Scientist: What is the target, and where on it does the binder sit?

Colleague: It is the coenzyme Q-binding protein COQ10, a START domain-containing protein, and the chain shown may be just one domain of it. COQ10 proteins bind coenzyme Q, the lipid that carries electrons in respiration.

Scientist: These are the two chains at the outset, the second being a 94-residue minibinder.
Target: MNLNLYPSSLFNFINTNIKQMIQFKSHSGIYTLETTQVLNTNIDKAWELLSDPKNLEKITPSEMNFTITSEGIEPMYAGQIISYKVTPFAGLRSNWITEITHVRKKEYFVDEQRFGPYKMWHHEHRIAPHENGILMTDRISYKLPFGFLAKVAHPLIVKKQLTKIFQYREQVLNEMFNS
Starting binder: MKRYRYRVKLRKELTVPTSEGPVILIVSGVEEVVSDHKLTEEEVEDLIEFVKFLALSRAMDRAKGNPDYIKELMKAQYLDFDVDVEVTEEEEEE

The predicted pose of the binder on its target:
Amino acid sequence: MNLNLYPSSLFNFINTNIKQMIQFKSHSGIYTLETTQVLNTNIDKAWELLSDPKNLEKITPSEMNFTITSEGIEPMYAGQIISYKVTPFAGLRSNWITEITHVRKKEYFVDEQRFGPYKMWHHEHRIAPHENGILMTDRISYKLPFGFLAKVAHPLIVKKQLTKIFQYREQVLNEMFNS
Amino acid sequence: MKRYRYRVKLRKELTVPTSEGPVILIVSGVEEVVSDHKLTEEEVEDLIEFVKFLALSRAMDRAKGNPDYIKELMKAQYLDFDVDVEVTEEEEEE
């Protein structure tokens, strides 16, 4: 059996030290972030964490000021609209509205921006069995606005911010499952 | 060195259908941005869309989670607003 659950196009190897891998690619103004992380847990517990938006707040850095504003949060389903308040840039607190576009229980879900600061934001959350644990994968495809936002939302600045967010997320998930 | 100040003012009147009847909502915003170069038409369009995003986001805050308002404000991102753009060229002393 292959030890890797990803296509061979990934540039880093996953190792037994539960090391996060963060990869960026770009094509025609679309940036793709891919991260992988092995967690010492089972599919049911991992899905329970990911499928509840309240748990996603816990794994987001506090400086983002990420707050769910939707009332009556229901179990995740395709077509679900979830709203947040978030600070994507220093000092700019704004609304973000996402649609859950696809859900396959205990495998993956996708969220897409319907209102927010990006021209495009598509986030696939995936879990799969991996040895005695699970492999968590996040793939974000995003497109930045042109012009004015080049100084504030420069590709390198956004890349650094996303890297910090997913490094924090990895740290918290390790404390939850691998400590 | 030359700097270009862009002032974008925009406004849109929306009719929000609520359970208690239609309500008129005015969405407006004013933002200023300084650039070290003249913006292209595409860059100005992106700036206008960003100012519109900010105005709509602030309107959502005032709606305090009311779903009738939120729904119409989300749709308004696809509408044309009344827009005024002023450009001022500035020289900085060295």

Colleague: The site on the target combines strand residues (I81, S83, K85, S94, N95, I97, R114, F115), loop residues (T69, S70, E71, G116, P117, G147) and F148 and L149 at a helix. So it offers greasy and aromatic surface beside polar groups and a lysine. The binder covers it mostly with its first helix, helped by its second helix and a strand. Structures and outcomes alike are computed, not measured: each shift in binding reflects how a structure prediction model rates that variant's interface.

Scientist: The starting design is the first baseline. On its second helix, Q77 hydrogen-bonds to the backbone of target R114. What does Q77L do?

Colleague: It is predicted to diminish binding, so the baseline stays. L77 packs against target F115 instead, but the bond to R114 is gone. Leucine's side chain cannot hydrogen-bond, and the new greasy contact probably doesn't make up for that.

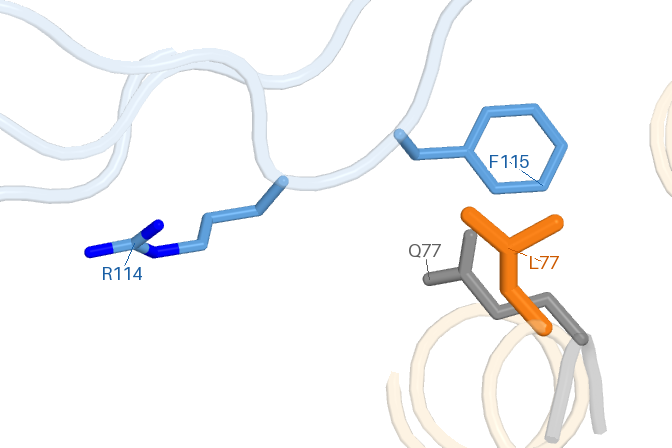
Binder Q77L beside target R114 and F115, with the old side chain in gray, the new one in orange and the target's residues in blue. Here and below, any dashes link polar atoms that lie close in one sampled model; the text follows the consensus of the predictions, so the two can differ.

Scientist: The next step pairs E42S + L56M, both on the first helix. E42 has no steady contact with the target, while L56 lies against target F115.

Colleague: The pair is predicted to be harmless, about level with the baseline, and is not carried forward. S42 still makes no steady contact, and M56 still packs on F115, perhaps because methionine is also greasy. Nearby, binder S57 loses a hydrogen bond to target N95, while F53 swaps target S94 for L149.

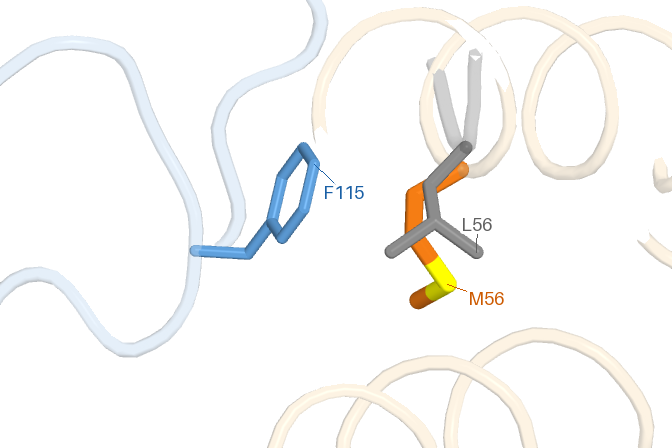
Binder L56M beside target F115.

Scientist: S57 sits mid-helix over target N95, bonding to it through both backbone and side chain, and it also touches target F115. How does S57N fare?

Colleague: S57N outperforms the baseline in silico and becomes the new one. N57 keeps the hydrogen bonds to N95, and its side chain adds one to the backbone of target R93. The contact with F115 drops out. Asparagine is larger than serine and still polar, which may suit this polar edge of the site.

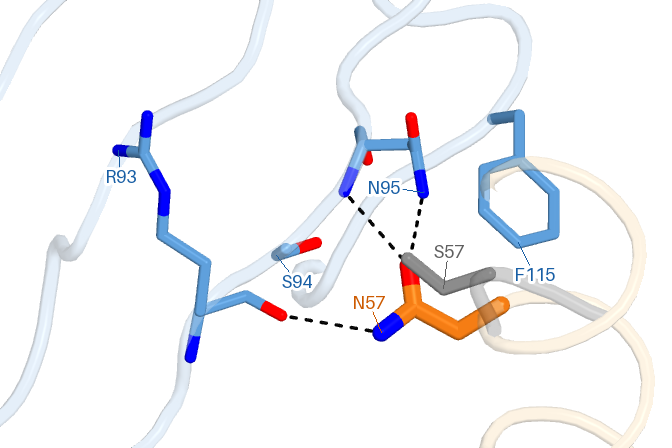
Binder S57N beside target R93, S94, N95 and F115.

Scientist: Now L54Q + M74N. L54 only grazes target L92 from the first helix; M74, on the second, packs on target I97 and R114.

Colleague: This pair ranks far lower than the baseline and is dropped. Q54 grazes L92 just as before, whereas N74 keeps I97 but loses R114. Asparagine is shorter and more polar than methionine, a plausible reason for the drop, though the pair doesn't isolate either substitution.

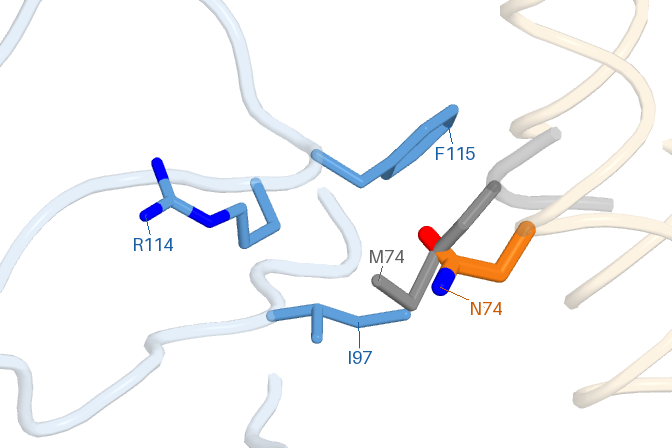
Binder M74N beside target I97, R114 and F115.

Scientist: Back to position 56, where leucine packs on target F115. What about L56K?

Colleague: L56K is predicted to be harmful, and the baseline holds. K56 still touches F115, but Q77 elsewhere on the binder loses both its hydrogen bond to R114's backbone and its own packing on F115. A charged side chain is probably less at home than a greasy one against that aromatic ring.

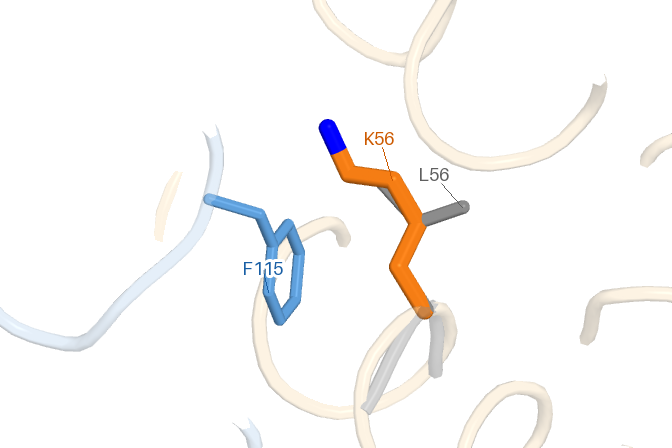
Binder L56K beside target F115.

Scientist: Next is D46W + Q77Y. D46, on the first helix, lies against target F146 and F148; Q77 bonds to R114's backbone and packs on F115.

Colleague: Together they underperform the baseline in silico, so neither is kept. W46 rests on F146 and G147 instead, losing F148. Y77 keeps F115 but not the hydrogen bond to R114, the same bond that Q77L gives up. That loss may matter again, but the tryptophan's share can't be separated out.

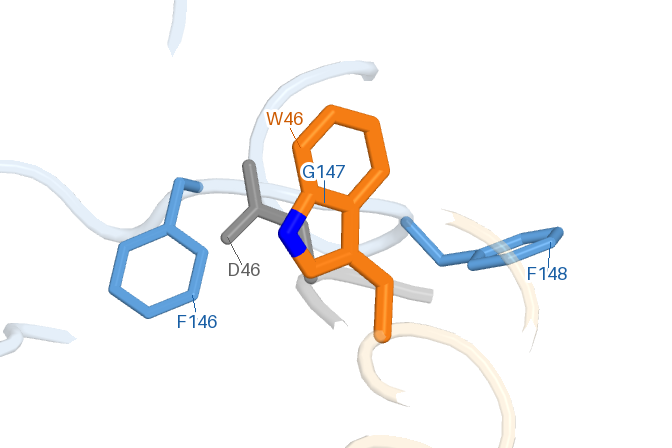
Binder D46W beside target F146, G147 and F148.

Scientist: This step takes N57F + G65N. N57 holds its hydrogen bonds to target R93 and N95, and G65, in a loop, lightly touches target T69.

Colleague: The combination is predicted to be strongly harmful and is discarded. The model can't place either new side chain with confidence, so the contacts say little about the cause. Phenylalanine's side chain cannot form the hydrogen bonds that asparagine's does, but G65N changes too, so the blame stays open.

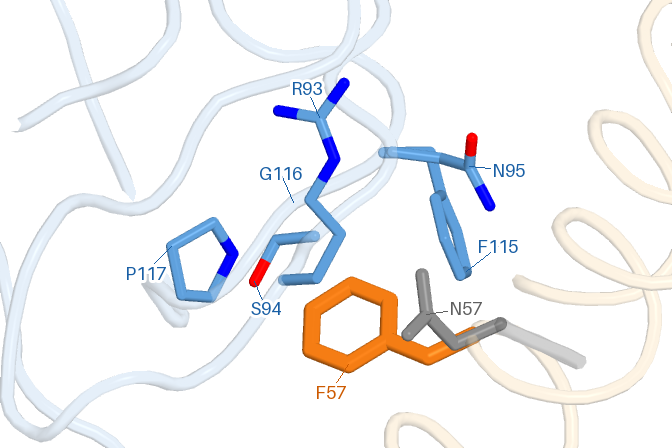
Binder N57F beside target R93, S94, N95, F115, G116 and P117.

Scientist: And N57L + M60H? M60 is a little further along the first helix, packing on target N95 and F115.

Colleague: That pair ranks far lower, and the baseline is unchanged. L57 packs on S94, N95 and F115 but makes none of asparagine's hydrogen bonds, and binder D61 loses its own bond to N95. H60 actually gains a contact with I97. Lost polar contacts around N95 are a likely factor, though the two substitutions aren't separated.

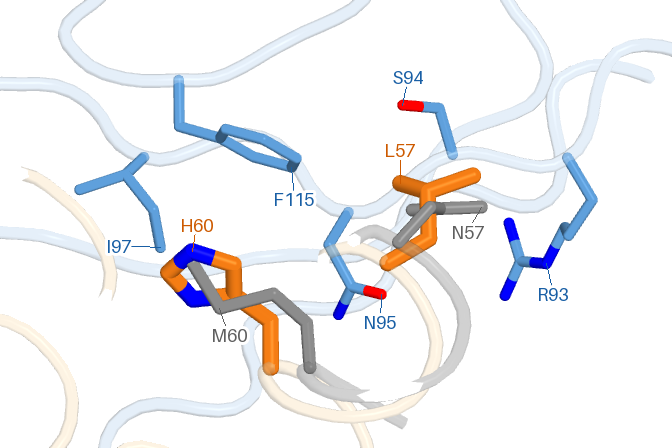
Binder N57L and M60H beside target R93, S94, N95, I97 and F115.

Scientist: L47I + E49M moves to the start of the first helix. L47 packs on target F148, and E49 has no steady partner.

Colleague: Little changes: the pair is predicted to be harmless, and the baseline stays. I47 makes only faint contact with F146, G147 and F148, while M49 brushes target K119. D46 also gains a hydrogen bond to F146's backbone. These small gains and losses may simply offset one another.

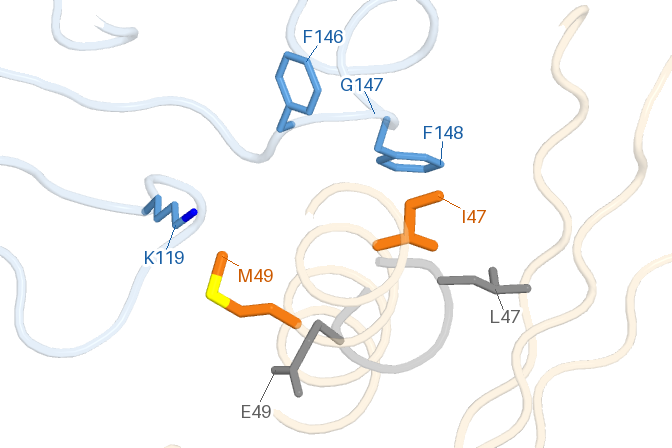
Binder L47I and E49M beside target K119, F146, G147 and F148.

Scientist: V33 is on the binder's second strand, with no steady contact in the current baseline. Does V33L help?

Colleague: It ranks about level with the baseline, so it isn't adopted. L33 does pack on target F148, and F53 picks up target L92, yet the prediction hardly moves. The contacts don't explain why the extra packing earns nothing.

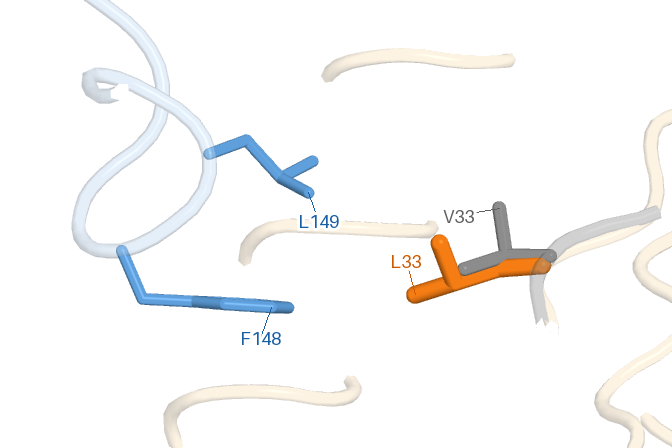
Binder V33L beside target F148 and L149.

Scientist: Then L39K + M60I. L39 is in a loop away from any steady contact; M60 packs on N95 and F115.

Colleague: The pair is predicted to boost binding and becomes the new baseline. K39 still touches nothing steadily. I60 keeps N95 and F115 and adds target I97, a greasy match that may account for some of the gain. N57 now packs on F115 but loses its bond to R93, and G65 forms a backbone hydrogen bond with target E71. The credit can't be divided between the two substitutions.

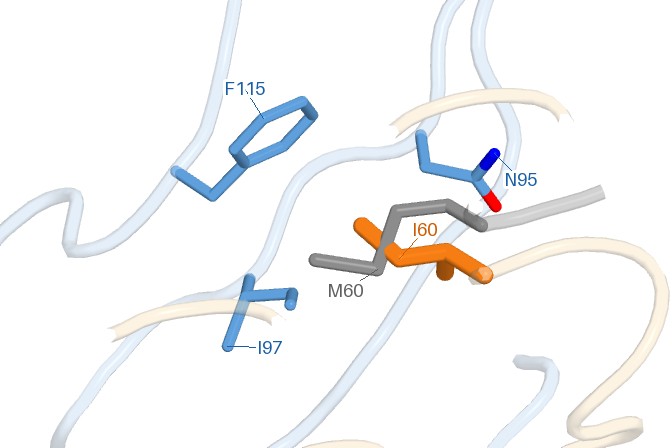
Binder M60I beside target N95, I97 and F115.

Scientist: With that baseline, N57L comes up alone. N57 now has its N95 hydrogen bonds plus packing on F115.

Colleague: On its own, N57L is predicted to diminish binding severely, and it is rejected. The backbone bond to N95 survives, but both side-chain bonds vanish, as does D61's bond to N95. L57 packs on S94 and F115. Leucine's greasy side chain can't replace asparagine's hydrogen bonds, which is probably the main cost.

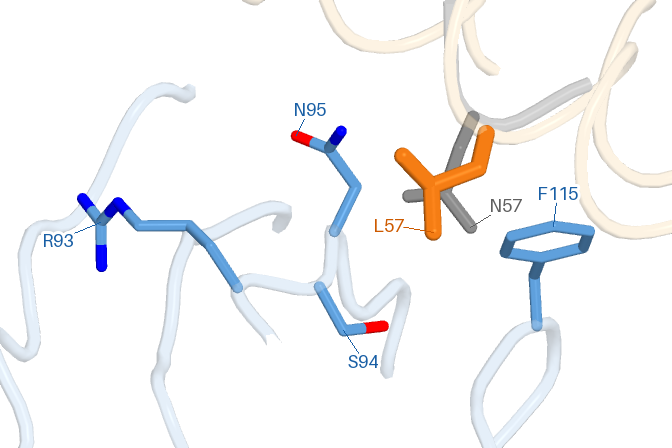
Binder N57L beside target R93, S94, N95 and F115.

Scientist: Would an aromatic do better there, with N57F by itself?

Colleague: N57F ranks far lower too, leaving the baseline in place. The model again gives no trustworthy placement for F57, so its new contacts can't be read. What is certain is that its side chain can't make asparagine's hydrogen bonds, a likely part of the problem.

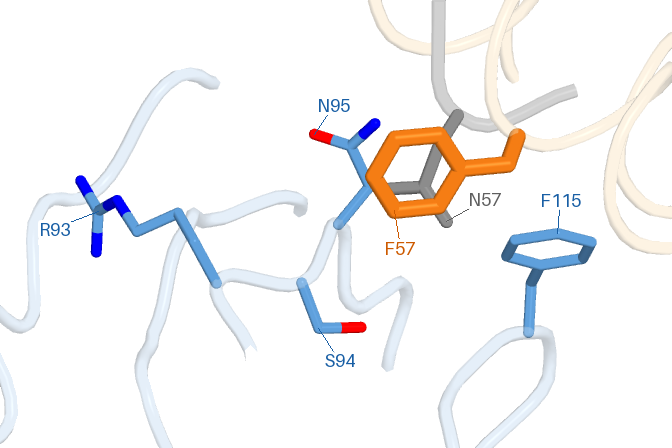
Binder N57F beside target R93, S94, N95 and F115.

Scientist: What about I60S, where isoleucine packs on N95, I97 and F115?

Colleague: I60S underperforms in silico by a wide margin and goes no further. S60 touches only N95, so both greasy partners are lost. N57 regains its bond to R93's backbone but leaves F115, and G65 loses its bond to E71. Serine is probably too small and polar for this greasy spot.

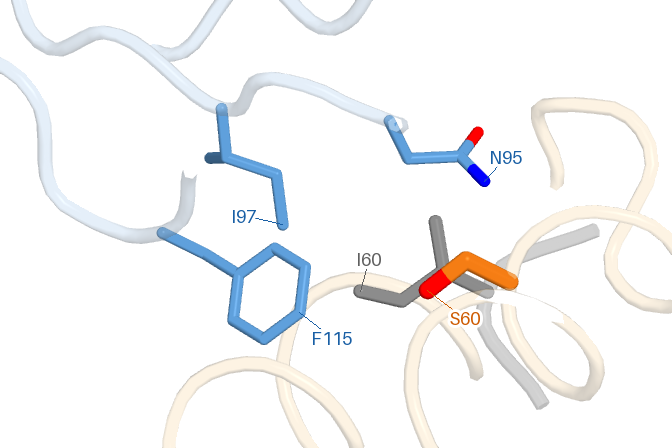
Binder I60S beside target N95, I97 and F115.

Scientist: Position 56 returns with L56F, still facing target F115.

Colleague: L56F is predicted to be harmless, neither better nor worse to any real degree, so leucine stays in the baseline. F56 packs on F115 as L56 does. Both side chains are greasy, which fits the even result.

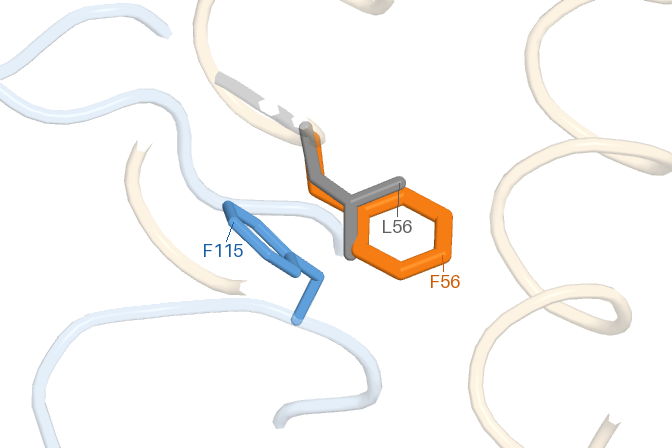
Binder L56F beside target F115.

Scientist: Next, F53L + G65A. F53 spans target F115, G116, P117 and L149, while G65 bonds backbone to backbone with E71.

Colleague: The two together are predicted to be harmful, and the baseline stands. L53 keeps only F115, and A65 trades its bond to E71 for a light touch on T69 and S70. Leucine is smaller than phenylalanine, which may explain the lost reach, but either substitution could be responsible.

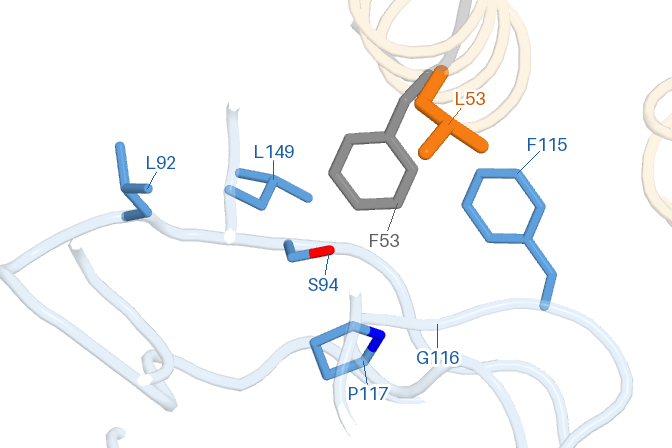
Binder F53L beside target L92, S94, F115, G116, P117 and L149.

Scientist: F50T + L56D is also on the first helix. F50 packs on target F148 and L149, and L56 on F115.

Colleague: It ranks far below the baseline and is not kept. T50 loses L149, and D56 still touches F115 but brings a charge to it. Elsewhere, L47 leaves F148 and Q77 loses its bond to R114. Swapping two greasy side chains for polar ones probably hurts, in proportions the pair can't reveal.

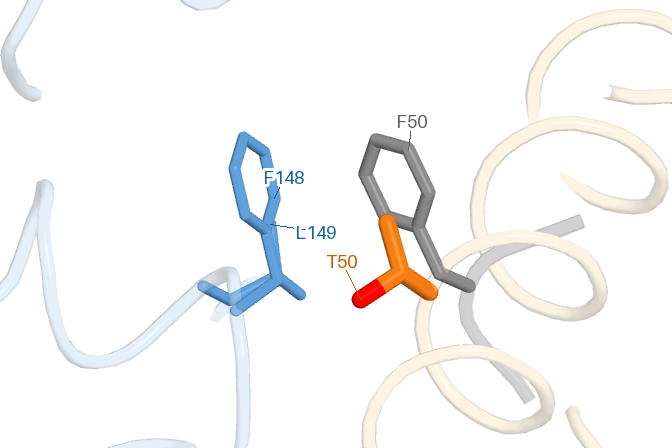
Binder F50T beside target F148 and L149.

Scientist: And D61Q? D61 makes a salt bridge to target K85 and a hydrogen bond to N95.

Colleague: D61Q is predicted to be very harmful, so aspartate remains. Q61 still hydrogen-bonds to K85 and packs on it, but the salt bridge and the bond to N95 are gone. Glutamine is neutral, so it probably answers the lysine's positive charge less well.

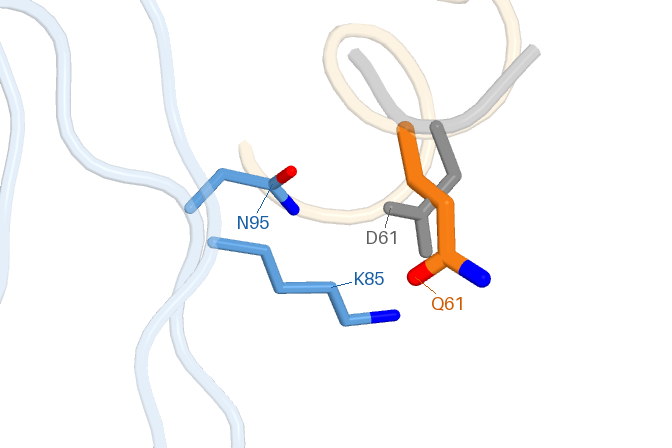
Binder D61Q beside target K85 and N95.

Scientist: Where does that leave the design?

Colleague: The best design is the baseline set by L39K + M60I, which also carries S57N. It ranks far higher than the starting design, and its predicted interface is confident.
Final binder: MKRYRYRVKLRKELTVPTSEGPVILIVSGVEEVVSDHKKTEEEVEDLIEFVKFLALNRAIDRAKGNPDYIKELMKAQYLDFDVDVEVTEEEEEE

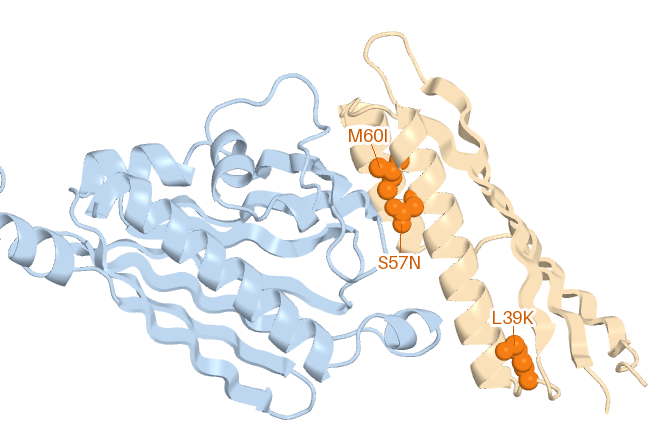
The whole final complex, with the target in pale blue, the binder in pale orange and the side chains that differ from the start as orange spheres.

Scientist: So what does this target want from a binder?

Colleague: The predictions favor a first helix that is greasy where it meets the target's greasy patches and polar where it meets N95 and K85. Position 57 wants a small polar side chain that bonds to N95: asparagine ranks above serine, and leucine and phenylalanine each fare very badly alone. Position 61 wants aspartate's negative charge facing K85, since even glutamine falls far short.

Position 60 wants a greasy side chain against I97 and F115. Serine is a poor choice there, and isoleucine looks better than methionine, though it arrives with L39K. Position 56 accepts leucine, phenylalanine and apparently methionine against F115, but lysine is disfavored, and aspartate is suspect from a pair. At 77, glutamine's bond to R114's backbone seems worth keeping: leucine ranks lower, as does tyrosine in a pair.

Large greasy side chains at 50, 53 and 74 also look worth keeping, but with less certainty, because each was changed only alongside another residue. Positions 33 and 47 seem more forgiving among greasy side chains. The main things to avoid are greasy replacements at 57, polar ones at 60 and the loss of charge at 61.